Biochemist: The target is fungal H/ACA ribonucleoprotein complex subunit 2: MGKEESKEYDKETLSMLSPISSPLAPPKLKKKLLKLIKKAAKEKMIRRGVKEVVKAIRKEQKGVVVIGGDISPLDVIAHLPVLCEDANIPYVYVPSRVELGEAALSKRPTSVILVVEKKGSEYSESLEECSGLMKKL

The starting nanobody, numbered sequentially like the target, is: EVQLVESGGGLVQPGGSLRLSCAASGFTSDDYLSSWVRQAPGKGLEWVSYIFSRSGKINYADSVKGRFTISRDNSKNTLYLQMNSLRAEDTASYYCARLDLSDDLLLVWGQGTLVTVSS

Structural biologist: Every structure here, and every gain or loss in binding, is a computational estimate rather than a measurement.

Biochemist: After Asp31Tyr and Leu105Ala, does the nanobody bind more or less avidly?

Structural biologist: Far less avidly, the prediction says. Its CDR1 Asp31 forms a salt bridge with target Arg58, and its CDR3 Leu105 rests against target Val50, Lys51 and Val54. The variant cannot be placed reliably, so I can only infer that losing the charge, the hydrophobic bulk or both is costly.

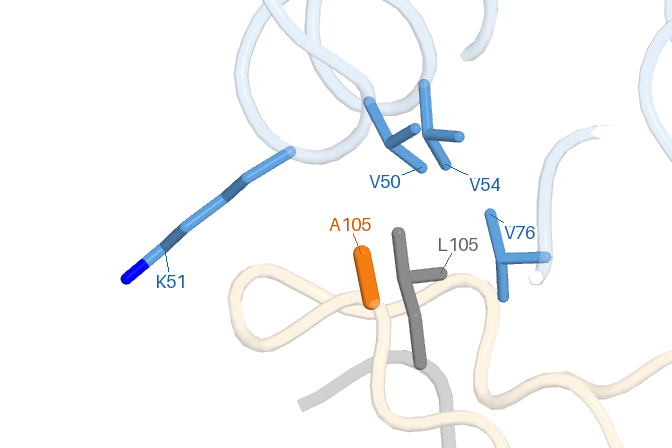
Leu105Ala beside target Val50, Lys51, Val54 and Val76, with the old side chain gray, the new one orange and target residues blue. In every panel, a dashed line is a polar contact in that particular model; a bond that most other predictions lack is treated as absent in the text.

Biochemist: Is Asp31Leu with Lys57Gly something I'd regret ordering?

Structural biologist: Probably; predicted binding gets much worse, with no dependable docking. Asp31 pairs with target Arg58, and CDR2 Lys57 with target Asp86. Neither replacement is charged, so both salt bridges would go.

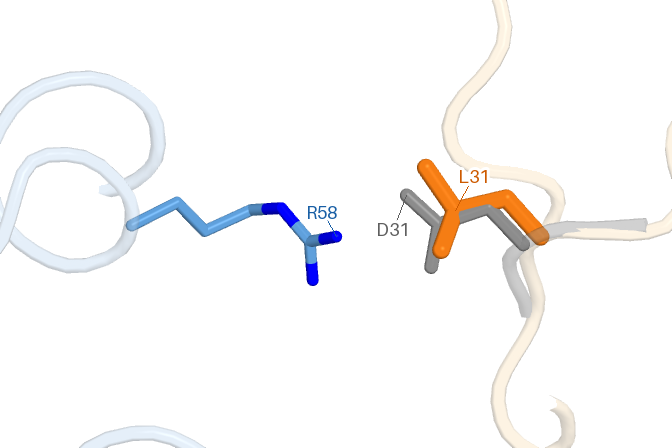
Asp31Leu, overlaid on the earlier pose, near target Arg58.

Biochemist: What is the expected outcome of Leu99Ile with Leu105Lys?

Structural biologist: Probably diminished binding. CDR3 Leu99 only grazes target Val76, His79 and Leu83, while Leu105 covers target Val50 and Val54. The new arrangement is uncertain, but a charge may suit those valines poorly, and isoleucine's branching could disturb the loop.

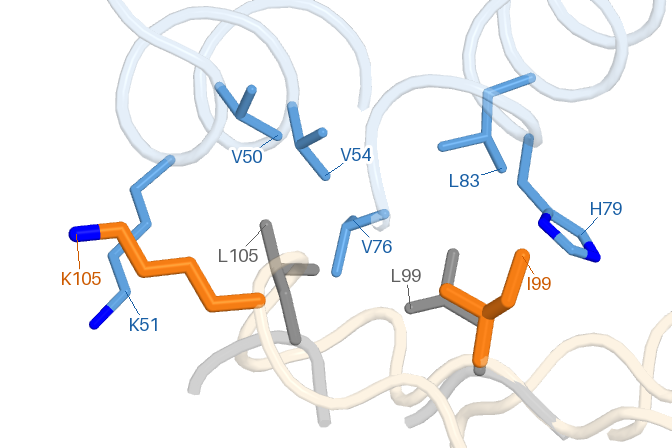
Leu105Lys and Leu99Ile, overlaid on the earlier pose, with target Val50, Lys51, Val54, Val76, His79 and Leu83.

Biochemist: So if I introduce Asp31Tyr, Ser35Gln and Leu107Tyr, does binding go down?

Structural biologist: Yes, it is predicted to drop sharply. Besides Asp31's salt bridge, this puts at risk CDR1 Ser35's hydrogen bond to target His79 and CDR3 Leu107's fit against target Val76 and His79. Larger side chains might crowd that histidine, though no credible complex emerges to show it.

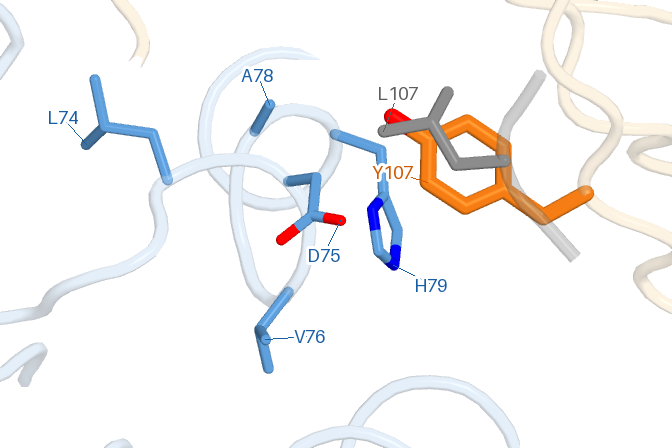
Leu107Tyr near target Leu74, Asp75, Val76, Ala78 and His79.

Biochemist: After Leu99Gln and Asp103Tyr, is binding more or less avid?

Structural biologist: Much less avid, as modelled. Both CDR3 residues make only glancing contact, Leu99 around target His79 and Asp103 at target Lys51, and the variant's placement is unresolved. The contacts don't explain so large a loss.

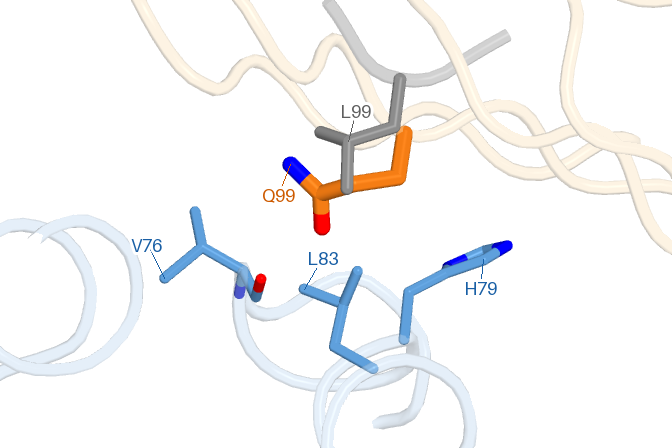
Leu99Gln near target Val76, His79 and Leu83.

Biochemist: Would I regret ordering Lys57Arg with Leu101Phe?

Structural biologist: No, predicted binding improves, and this becomes the parent sequence for the next round. Arg57 keeps the salt bridge to target Asp86. In CDR3, Leu101 lies against target Arg58 and Leu83; phenylalanine keeps both and reaches target Val54 too. The ring plausibly fills this helical surface better, although arginine may also contribute.

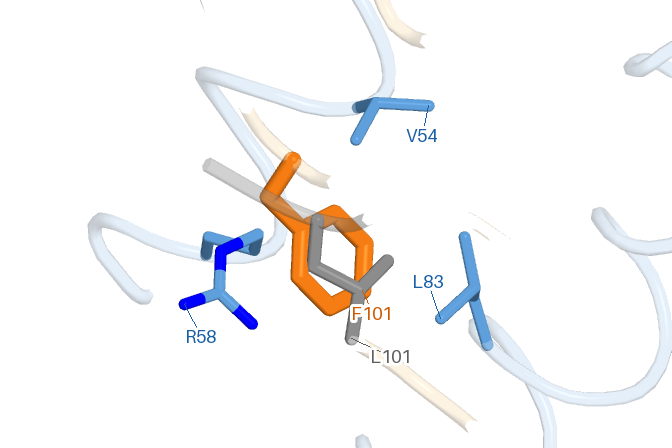
Leu101Phe with target Val54, Arg58 and Leu83.

Biochemist: What should I expect from Phe101Gln with Asp103Glu?

Structural biologist: Greatly diminished predicted binding, with no clear binding mode. In the parent sequence, Asp103 has a backbone hydrogen bond with target Lys51, which glutamate could in principle keep. I therefore suspect the loss of Phe101's ring from target Val54 and Leu83.

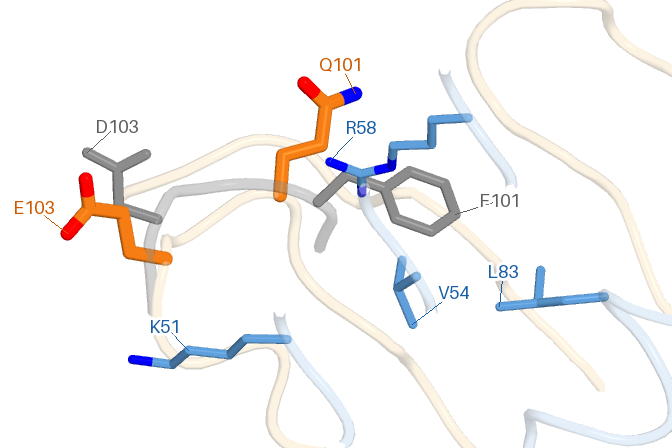
Phe101Gln and Asp103Glu with target Lys51, Val54, Arg58 and Leu83.

Biochemist: If I introduce Tyr50Leu and Phe101Tyr, does binding go down?

Structural biologist: Yes, computed binding falls steeply. CDR2 Tyr50 leans on target Val82, which leucine may not reach, and tyrosine at binder position 101 would bring a hydroxyl toward a largely nonpolar patch. Without a trustworthy structure, either could be responsible.

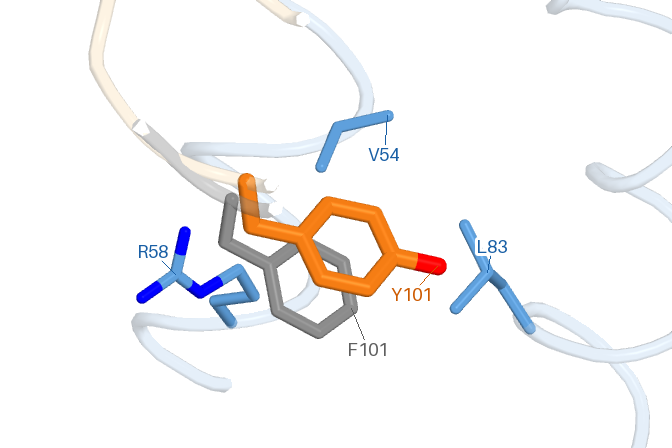
Phe101Tyr with target Val54, Arg58 and Leu83.

Biochemist: Does Asp31Asn with Tyr50Gln make it bind more or less avidly?

Structural biologist: Far less avidly by prediction, and the docking is unsettled. Asparagine keeps aspartate's shape but lacks the charge for target Arg58, while glutamine offers target Val82 no aromatic face. Similar size or polarity may not be enough.

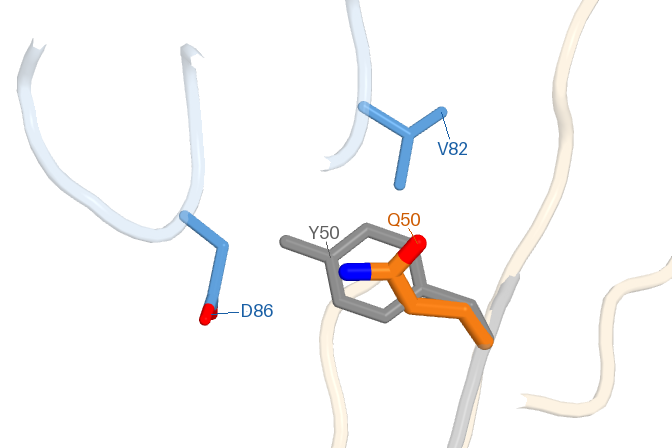
Tyr50Gln, overlaid on the earlier pose, near target Val82 and Asp86.

Biochemist: Is Arg57Ala with Phe101Thr an order I'd regret?

Structural biologist: Probably; expected binding is much worse. Alanine cannot pair with target Asp86 as Arg57 does, and threonine is likely too small to span target Val54, Arg58 and Leu83. That is inferred from the old contacts, since the new ones are undetermined.

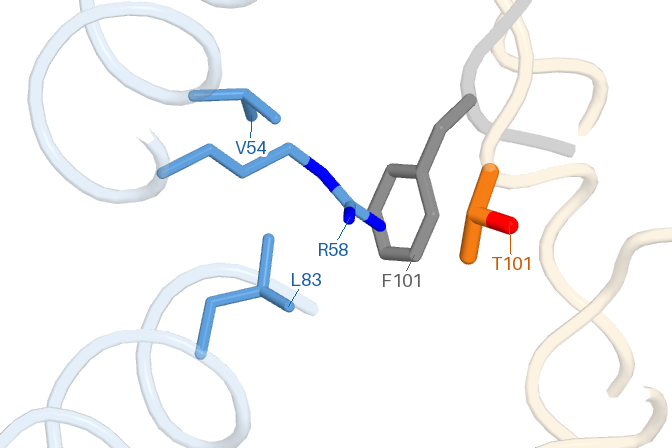
Phe101Thr with target Val54, Arg58 and Leu83.

Biochemist: What is the expected outcome of Asp103Tyr with Leu107Glu?

Structural biologist: Probably improved binding, so both join the parent sequence. Tyr103 retains the backbone hydrogen bond with target Lys51. Where Leu107 touches target Val76 and His79, Glu107 settles against Ile77, Ala78 and His79, hydrogen bonding to the backbone of the latter two and to the histidine itself. A carboxylate suits the exposed backbone amides where a helix begins, which may explain the gain.

Elsewhere, binder Tyr50 gains a hydrogen bond to target Asp86, binder Leu99 shifts from target Val76 to Ile77, and framework Trp109 leaves target Leu74. Asp103Tyr being acceptable here also casts suspicion on its earlier partner, Leu99Gln.

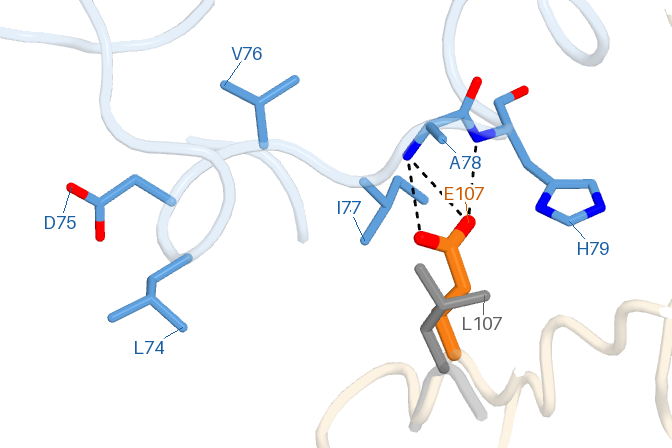
Leu107Glu with target Leu74, Asp75, Val76, Ile77, Ala78 and His79.

Biochemist: So if I introduce Phe52Asp, Ala97Thr and Leu105Val, does binding go down?

Structural biologist: Yes, it drops a long way in the prediction. CDR2 position 52 trades contact with target Leu83 and Asp86 for a salt bridge to Arg58. CDR3 Thr97 presses on target His79, which alanine only skims, and Val105 keeps target Val50 and Lys51 but loses Val54. Framework Trp47 also loses target Ala78 and His79, and binder Phe101 loses target Leu83, suggesting a wider disturbance.

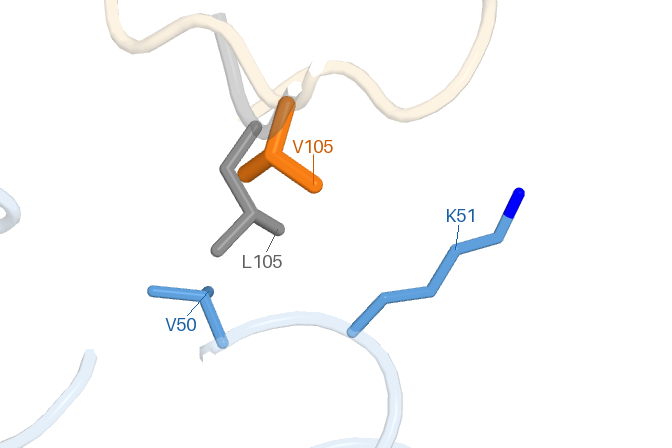
Leu105Val, with the old binder overlaid on the new pose, near target Val50 and Lys51.

Biochemist: After Asp31Leu, Ser35Thr and Asn59Lys, is it more or less avid?

Structural biologist: Much less avid, computationally, with no convincing placement. Leucine forfeits the bridge to target Arg58, and threonine's methyl could hinder the hydrogen bond to target His79. CDR2 Asn59 hardly reaches target Asp86; any attraction lysine adds seems insufficient.

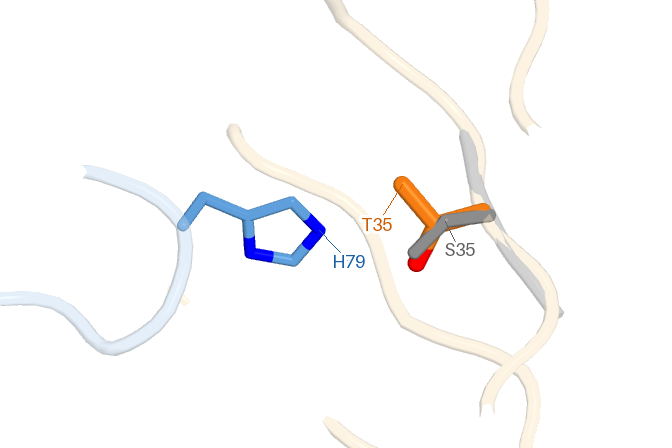
Ser35Thr, overlaid on the earlier pose, near target His79.

Biochemist: Would I regret Phe101Lys with Leu105Tyr?

Structural biologist: Probably; modelled binding is far worse, and the geometry is doubtful. Binder Phe101 and Leu105 both touch target Val54. Lysine would put a positive charge beside target Arg58, while tyrosine may be too bulky against target Val50 and Lys51.

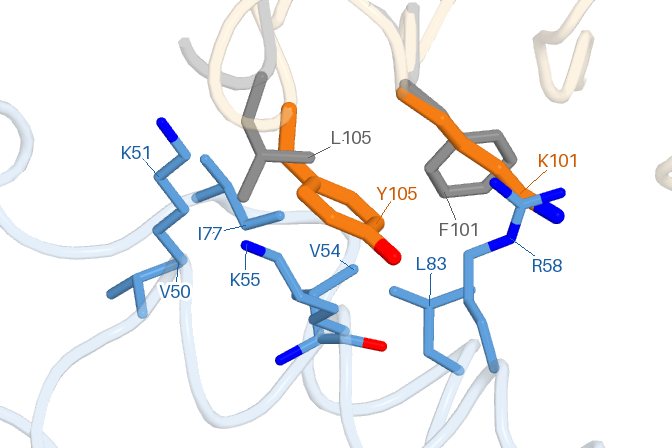
Leu105Tyr and Phe101Lys, overlaid on the earlier pose, with target Val50, Lys51, Val54, Lys55, Arg58, Ile77 and Leu83.

Biochemist: What is expected of Tyr50Leu with Leu99Ala?

Structural biologist: Probably greatly diminished binding. Binder Tyr50 now contacts target Val82 and hydrogen bonds to Asp86, while binder Leu99 sits against target Ile77 and His79. No firm structure results, but losing the hydroxyl and shrinking both side chains would plausibly leave gaps.

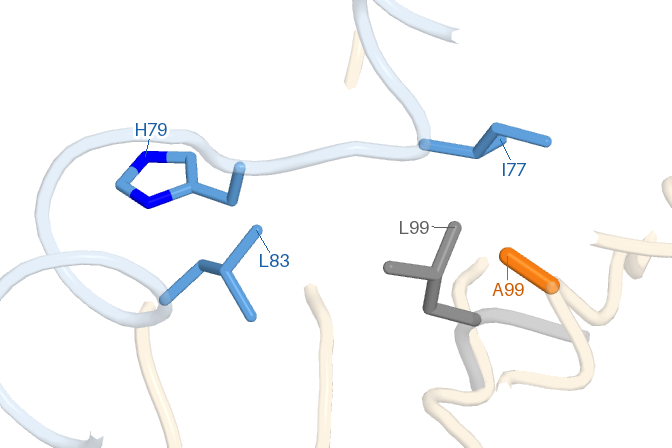
Leu99Ala near target Ile77, His79 and Leu83.

Biochemist: If I introduce Arg98Phe and Leu99Asn, does binding fall?

Structural biologist: Yes, the predicted fall is large, and the complex is poorly defined. Asparagine would put a polar group where Leu99 meets target Ile77 and His79. Binder Arg98 only brushes His79, so any effect there might come through CDR3's shape.

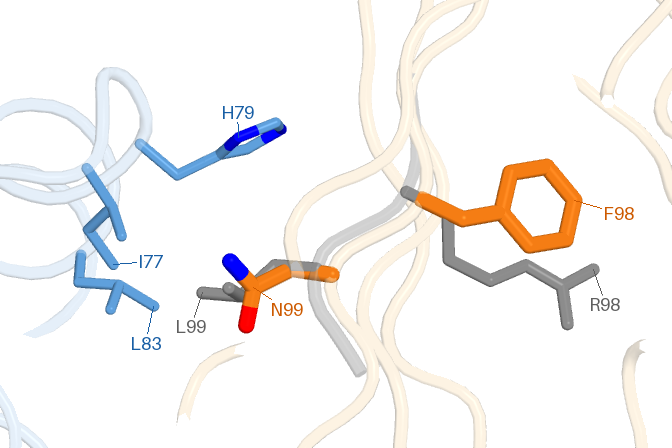
Leu99Asn and Arg98Phe, overlaid on the earlier pose, near target Ile77, His79 and Leu83.

Biochemist: After Tyr103His and Glu107Gln, does it bind more or less avidly?

Structural biologist: Less avidly, the prediction suggests. His103 loses the backbone hydrogen bond with target Lys51. Gln107 still touches target Ile77 and bonds to Ala78's backbone, but the bonds to His79 vanish, and binder Trp109's new contact with target Ala78 apparently cannot compensate. An amide may be a poorer acceptor here than a carboxylate.

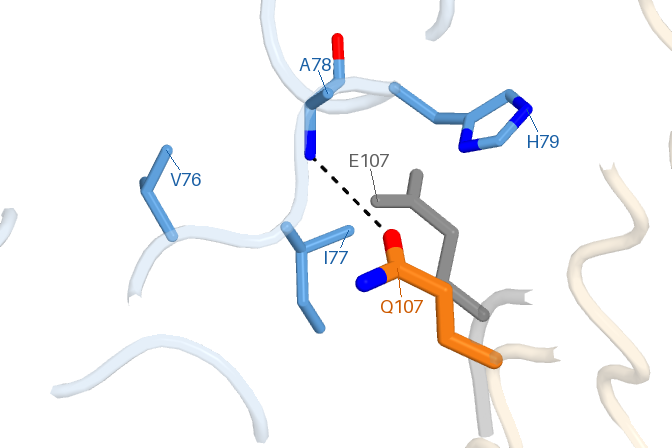
Glu107Gln with target Val76, Ile77, Ala78 and His79.

Biochemist: Would I regret ordering Phe52Asp, Tyr103Thr and Leu105Val?

Structural biologist: No, predicted binding improves, and all three are kept. Asp52 gives up target Leu83 for a salt bridge with Arg58, despite lying near the like-charged Asp86, and binder Leu33 picks up Leu83. Thr103 has no stable contact, but Val105 now supplies a backbone hydrogen bond to target Lys51, and touches Lys51, Val54 and Lys55 while leaving Val50. Binder Glu107 fits less snugly against target His79 but keeps its hydrogen bonds.

Phe52Asp and Leu105Val fare badly in the round with Ala97Thr, on the same parent sequence. Thr97 may crowd target His79, or Thr103 may let the loop adjust; these rounds cannot separate the two.

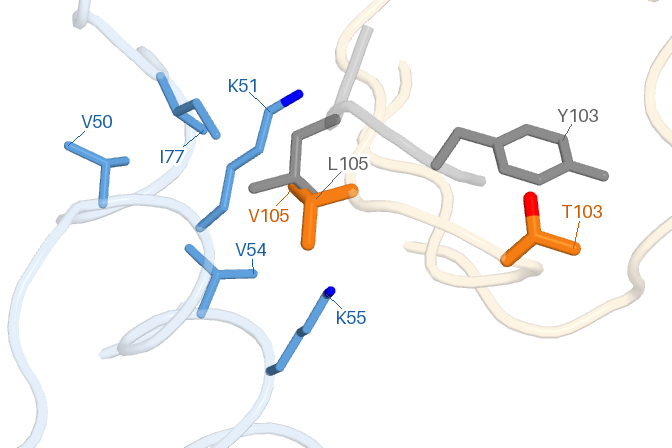
Leu105Val and Tyr103Thr with target Val50, Lys51, Val54, Lys55 and Ile77.

Biochemist: Which design is best overall?

Structural biologist: That one, carrying Phe52Asp, Lys57Arg, Leu101Phe, Asp103Thr, Leu105Val and Leu107Glu relative to the start. It is predicted to bind far better, with a confidently modelled interface: EVQLVESGGGLVQPGGSLRLSCAASGFTSDDYLSSWVRQAPGKGLEWVSYIDSRSGRINYADSVKGRFTISRDNSKNTLYLQMNSLRAEDTASYYCARLDFSTDVLEVWGQGTLVTVSS

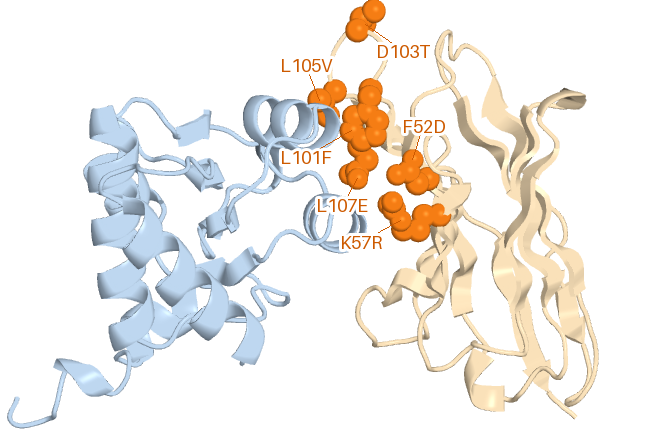
The whole final complex, with the target pale blue, the binder pale orange and side chains that differ from the start as orange spheres.

Biochemist: What does this target want from a binder?

Structural biologist: The predictions favor complementary charges around a hydrophobic core. Binder Asp31 and Asp52 pair with target Arg58, binder Asp104 with target Lys51 and Lys55, and binder Arg57 with target Asp86. In the core, they favor Phe101 over target Val54 and Leu83, Leu99 against target Ile77, Trp47 and Tyr50 against target Val82, and a medium aliphatic residue at binder position 105. Around target His79, they favor the binder's small Ser35 and the carboxylate of Glu107.

They disfavor variants that neutralize binder positions 31 or 57, remove Tyr50's ring, make 99 or 101 polar, or enlarge 35 or 97. Since replacements always come in combination, each single-position preference remains an inference.